# Exploring an antibody's interface with a cupin protein

The target, a cupin type-2 domain-containing protein: MSTRNAALFGTVVHWDELPVTQVRPGVRRRVYATDEVMICHHELEVGMTLNPHRHEDFDQLVHIAEGRANYYVDGVAHDMRAGSFLLVPRGSEHYVEPTETPCVNIDFFVPPRADLLP

The starting antibody Fv: VH: QVQLVQSGAEVKKPGASVKVSCKASGYTDTKQATHWVRQAPGQGLEWMGWIIPNHGFTNFAQIFQGRVTLTRDTSISTAYMDLNRLKSDDTAVYYCARPIVTRGGSGSYGLGVWGAGTTVTVSS VL: DIQMTQSPSSLSASVGDRVTITCQASQDIYNRLNWYQQQPGKAPKLLIYDATNLYTGVPSRFSGSGSGTDFTFTISSLQPEDIGTYYCQQFRGRSTFGGGTKLEIK

The site centered on the target's stretch from Tyr72 to His78, two strands joined by a turn at Asp74 and Gly75. VH lay along this stretch and reached a patch formed by Leu50, Pro52 and Tyr95. VL met Asp74, Asp59 and the loop carrying Pro89 and Arg90.

Throughout, antibody residues carry VH or VL, numbered sequentially along each chain, and unlabelled residues belong to the target. Every structure and binding outcome here was computed, not measured.

## 1. VH F57I and VH S106F

We began at the aromatic ring of VH Phe57, which rested against Leu50, Pro52 and Tyr95. VH Ser106 hydrogen-bonded to the backbone of Asp79. The variant ranked lower than the starting design, which stayed in place.

VH Ile57 kept the same neighbors and VH Asn59 gained a hydrogen bond to Glu93, but VH Phe106 only grazed Asp79. Perhaps a branched side chain covered the patch less well than a flat ring, though either mutation could have been responsible.

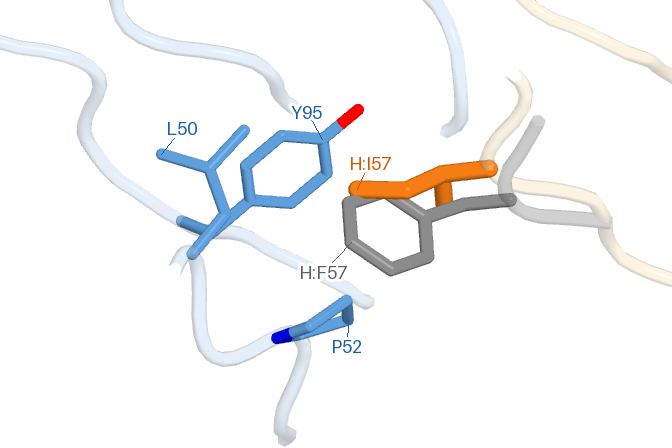
VH F57I beside Leu50, Pro52 and Tyr95, with the old side chain gray, the new one orange and target residues blue. The close-ups each come from a single predicted structure, whose polar contacts are dashed; some don't hold up in repeat predictions, and the text doesn't count them.

## 2. VH F57I and VL Y30R

The same change to VH Phe57 came with a mutation of VL Tyr30, which hydrogen-bonded to Asp59 and leaned on Pro89. This pair was predicted to diminish binding sharply.

VL Arg30 formed a salt bridge with Asp59 but also sat near the positive Arg90, and VH Ala33 lost its hold on Gly75. Repulsion may have offset the new attraction: a charge feels all its neighbors.

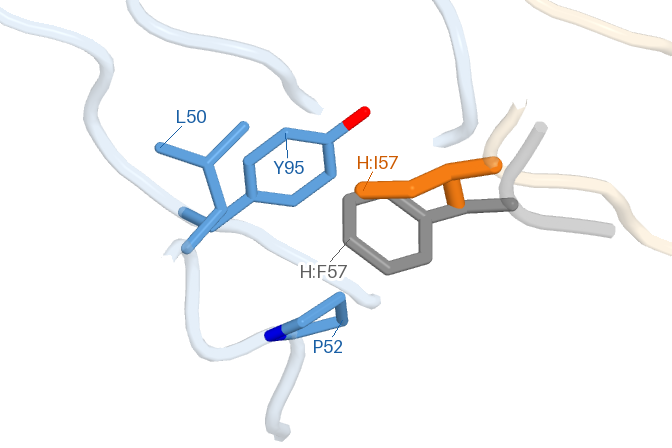
VH F57I with the target's Leu50, Pro52 and Tyr95.

## 3. VH I52F and VH G107S

VH Ile52 nestled among Tyr72, Gly75 and Tyr95, while VH Gly107 bonded backbone to backbone with Ala77. With both enlarged, the variant ranked far worse than the starting design.

VH Phe52 additionally reached Val76, and VH Ser107 still bonded to Ala77. However, VH Ala33 lost its backbone bond to Gly75, and VH Lys31 left Tyr72. The larger ring may have pushed CDR-H1 away from the turn.

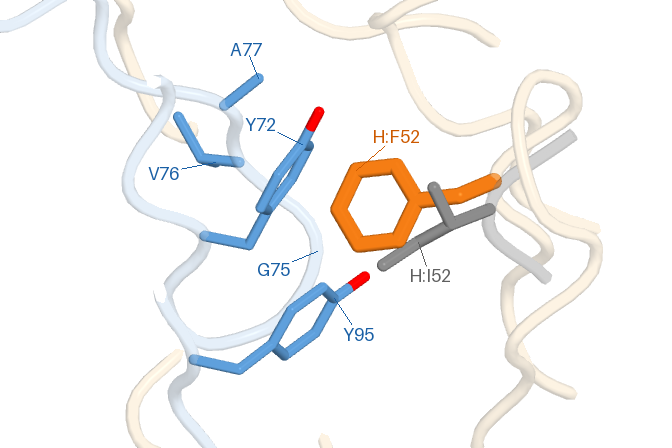
VH I52F among the target's Tyr72, Gly75, Val76, Ala77 and Tyr95.

## 4. VH S106Y and VL G93D

VH Ser106 bonded to Asp79, and the backbone of VL Gly93 hydrogen-bonded to Asp74. Replacing them was expected to reduce affinity.

VH Tyr106 merely brushed His78, and VL Asp93 scarcely reached Arg54. Both original bonds disappeared, as did those from VH Tyr109 to His78 and VL Tyr30 to Asp59. Glycine permits backbone shapes that other residues resist, and the bond to Asp74 possibly needed one.

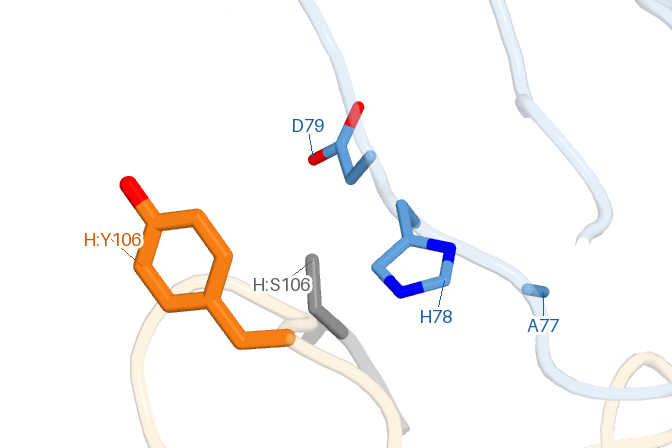
VH S106Y near the target's Ala77, His78 and Asp79.

## 5. VH F57L and VL G93A

Here leucine replaced VH Phe57 on the Leu50, Pro52 and Tyr95 patch, and VL Gly93, the partner of Asp74, gained a methyl group. The result ranked below the starting design.

VH Leu57 missed Pro52, VL Ala93 had no lasting target contact, and VH Ala33 came away from Gly75. Even a methyl group may have been too much at VL 93, although thinner coverage of the patch could also explain the loss.

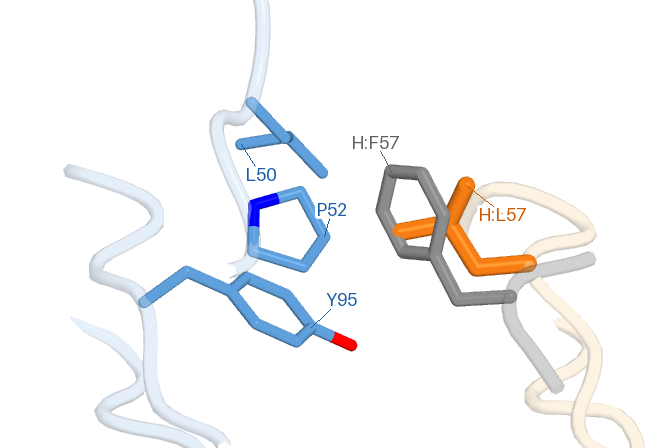
VH F57L against the target's Leu50, Pro52 and Tyr95.

## 6. VH Y109W and VL G93Y

VH Tyr109 lay against Val76 and His78, hydrogen-bonding to His78 and the backbone of Val73. It changed together with VL Gly93, which held Asp74. The mutations were predicted to diminish binding.

VH Trp109 touched Val73 and Val76 without those hydrogen bonds, and VL Tyr93 only skimmed Arg54 and Gly91. Tryptophan offered aromatic surface, but probably could not stand in for tyrosine's hydroxyl.

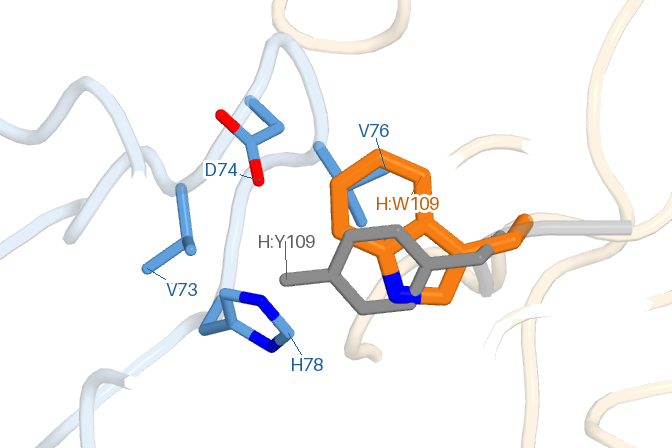
VH Y109W beside the target's Val73, Asp74, Val76 and His78.

## 7. VH K31F and VH G107W

Aromatic rings replaced VH Lys31, which lay across Tyr72 and Ala77, and VH Gly107, which bonded to Ala77's backbone. This variant ranked far lower.

VH Phe31 retained its neighbors, but VH Trp107 made only glancing contacts from Val76 to His78. Hydrogen bonds to Asp79, His78 and even Asp59 vanished. A plausible reading was that tryptophan's bulk kept CDR-H3 from settling against the strand.

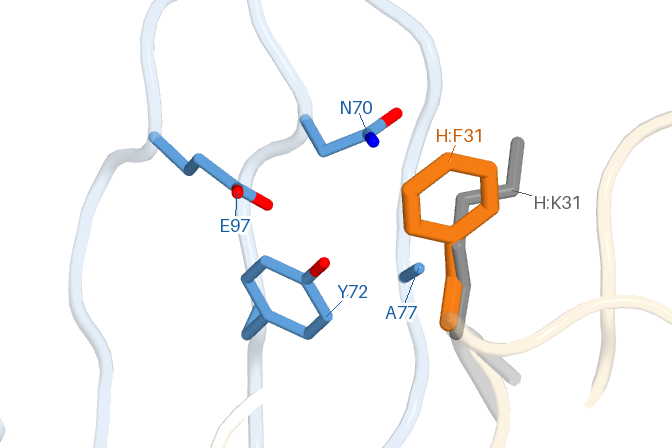
VH K31F with the target's Asn70, Tyr72, Ala77 and Glu97.

## 8. VH W50H and VH H55Y

VH Trp50 covered Asp74 and Gly75. VH His55 sat among Leu50, Tyr72, Tyr95 and Glu97, hydrogen-bonding to Tyr95 and Glu97. Changing both was expected to reduce affinity greatly.

The antibody could not be placed reliably, so there were no new contacts to interpret. Shrinking the cover over the turn or crowding the histidine's niche might each have done harm.

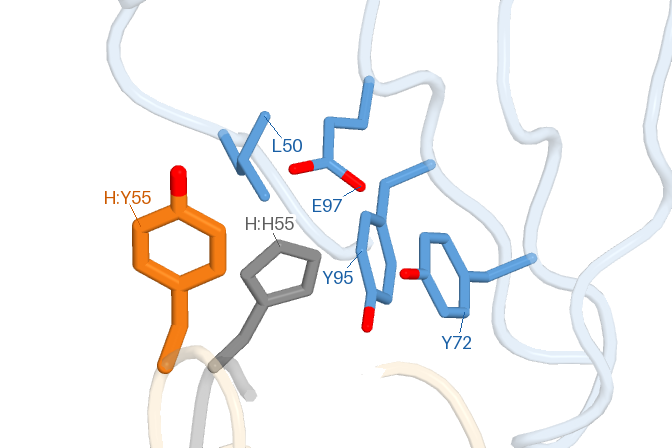
VH H55Y with the target's Leu50, Tyr72, Tyr95 and Glu97.

## 9. VH G107P and VH S108R

These were neighbors in CDR-H3: VH Gly107 bonded to Ala77, and VH Ser108 lightly touched Val76. The variant ranked higher and became the best design so far, so both mutations were carried forward.

VH Pro107 gave up the backbone bond and settled against Val76, while VH Arg108 remained peripheral. VH Tyr109 gained contact with Asp74, and VL Arg92 was no longer close to the like-charged Arg90. VH Ser106 lost its bond to Asp79, which therefore looked dispensable. Proline may have stiffened the loop and supplied a compact nonpolar surface that neither serine nor tryptophan offered, but its contribution was not isolated.

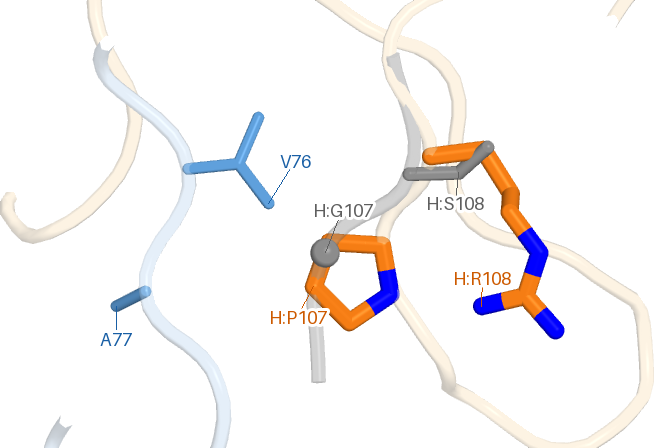
VH G107P and VH S108R beside the target's Val76 and Ala77.

## 10. VH N59D and VL G93H

VH Asn59 had only faint contact with Arg54 and Glu93, while VL Gly93 still bonded to Asp74. Against the new best design so far, this variant ranked worse.

VH Asp59 made a salt bridge with Arg54, and VL His93 met Gly91. Yet its bond to Asp74 was gone, and VL Tyr30 and VL Arg32 both left Pro89. The new contacts apparently did not repay that disturbance.

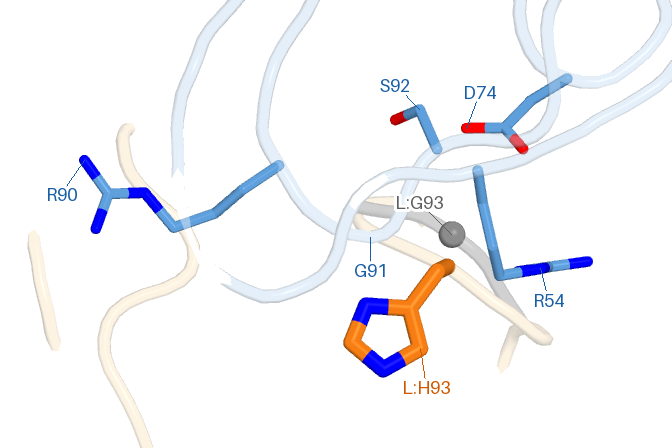
VL G93H among the target's Arg54, Asp74, Arg90, Gly91 and Ser92.

## 11. VL Y30R and VL R32I

Both original residues rested on Pro89; VL Tyr30 also bonded to Asp59, and VL Arg32 formed a salt bridge with Asp74. The exchange was predicted to diminish binding.

VL Arg30 again paired with Asp59 at the price of approaching Arg90. VL Ile32 kept Pro89 but could not form a salt bridge. Positive charge seemed better placed opposite Asp74 than near Arg90.

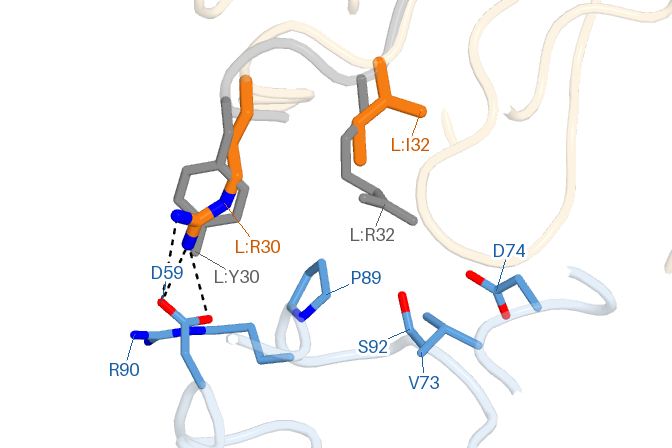
VL Y30R and VL R32I with the target's Asp59, Asp74, Pro89 and Arg90.

## 12. VH N54W and VL G93R

VH Asn54 hydrogen-bonded to Tyr72, as VL Gly93 did to Asp74. With large side chains at both positions, the variant ranked far below the best design so far.

No trustworthy arrangement of the complex emerged, so contacts could not explain the result. Crowding was one possibility, and repulsion between VL Arg93 and the target's Arg54 was another.

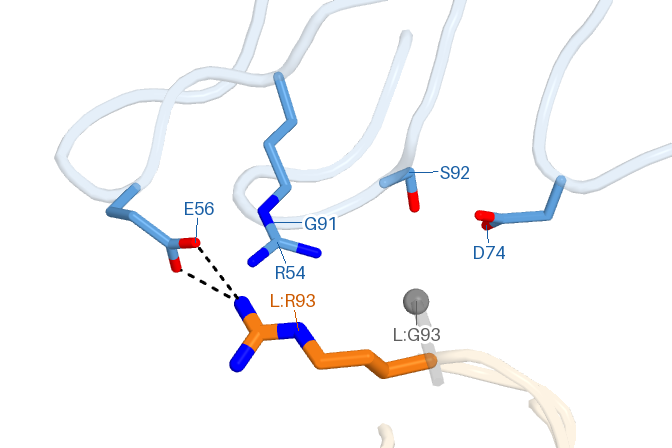
VL G93R near the target's Arg54, Glu56, Asp74, Gly91 and Ser92.

## 13. VH P99I and VH V101I

In CDR-H3, VH Pro99 just brushed Val76, and VH Val101 had no consistent target contact. The isoleucines were expected to enhance affinity, and both joined the best design so far.

Neither engaged the target more than its predecessor, although VH Gln32 gained packing against Ala77. The contacts explained little here; an indirect effect on the loop's shape or internal packing was conceivable.

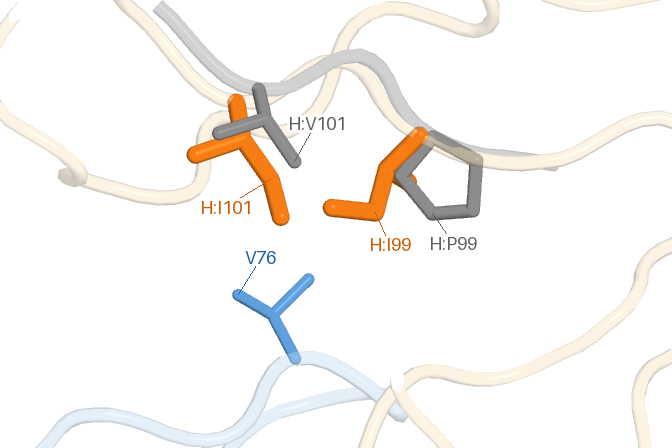
VH P99I and VH V101I with the target's Val76.

## 14. VH I52F and VL G93E

We returned to VH Ile52, among Tyr72, Gly75 and Tyr95, and to VL Gly93 at Asp74. This combination ranked lower and was dropped.

VH Phe52 lost Tyr95, and VL Glu93 traded the Asp74 bond for a faint touch on Arg54. Despite added packing on Val76 elsewhere, VH Lys31 and VH Ala33 lost contacts, as they had in variant 3. That recurrence supported the idea that phenylalanine here displaced CDR-H1.

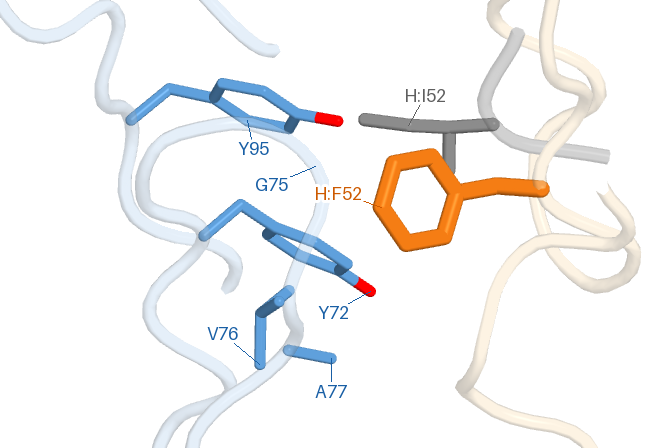
VH I52F beside the target's Tyr72, Gly75, Val76, Ala77 and Tyr95.

## 15. VH F57L and VL F91H

VH Phe57 still covered Leu50, Pro52 and Tyr95, whereas VL Phe91 by now only grazed Asp74. These mutations were expected to reduce affinity and were not kept.

VH Leu57 missed Leu50 this time. VL His91 stayed marginal, and VL Arg32 lost its salt bridge with Asp74. Leucine again seemed unable to span the patch, though the lost bridge may have mattered as much.

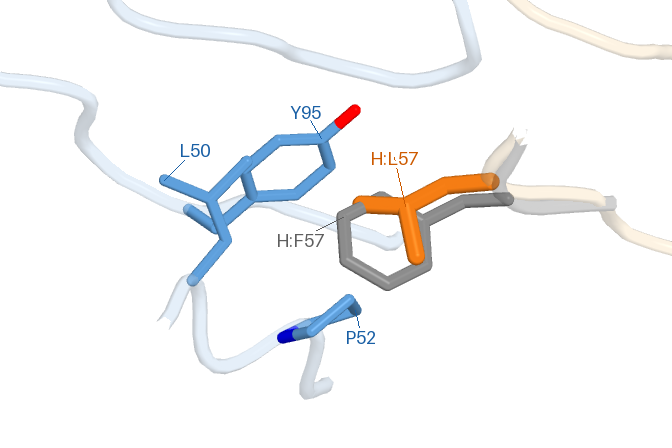
VH F57L with the target's Leu50, Pro52 and Tyr95.

## What this target wanted from a binder

The best design overall was variant 13, which carried VH P99I, V101I, G107P and S108R and ranked higher than the start.

Its sequence: VH: QVQLVQSGAEVKKPGASVKVSCKASGYTDTKQATHWVRQAPGQGLEWMGWIIPNHGFTNFAQIFQGRVTLTRDTSISTAYMDLNRLKSDDTAVYYCARIIITRGGSPRYGLGVWGAGTTVTVSS VL: DIQMTQSPSSLSASVGDRVTITCQASQDIYNRLNWYQQQPGKAPKLLIYDATNLYTGVPSRFSGSGSGTDFTFTISSLQPEDIGTYYCQQFRGRSTFGGGTKLEIK

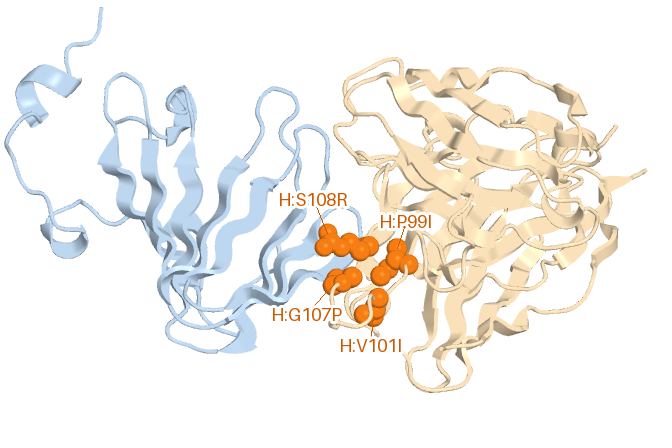
The final complex, with the target pale blue, the antibody pale orange and side chains that differ from the start as orange spheres.

Because mutations came in pairs, each position's preference remained an inference. The predictions favored a close fit around the Asp74 and Gly75 turn: tryptophan at VH 50, a backbone bond from VH Ala33, a positive arginine at VL 32 and glycine at VL 93. Every variant that replaced that glycine ranked lower.

Around Tyr72 and Tyr95, they favored a branched isoleucine at VH 52, hydrogen-bonding asparagine and histidine at VH 54 and 55, and a broad phenylalanine ring at VH 57. Tyrosines, able both to pack and to hydrogen-bond, suited VH 109 and VL 30.

The predicted gains came from CDR-H3, with compact proline against Val76 at VH 107 accompanied by changes that scarcely met the target. The predictions disfavored bulky rings at VH 52, 54, 106 and 107, added positive charge near Arg90, and new salt bridges that came at the expense of the hold on the central turn.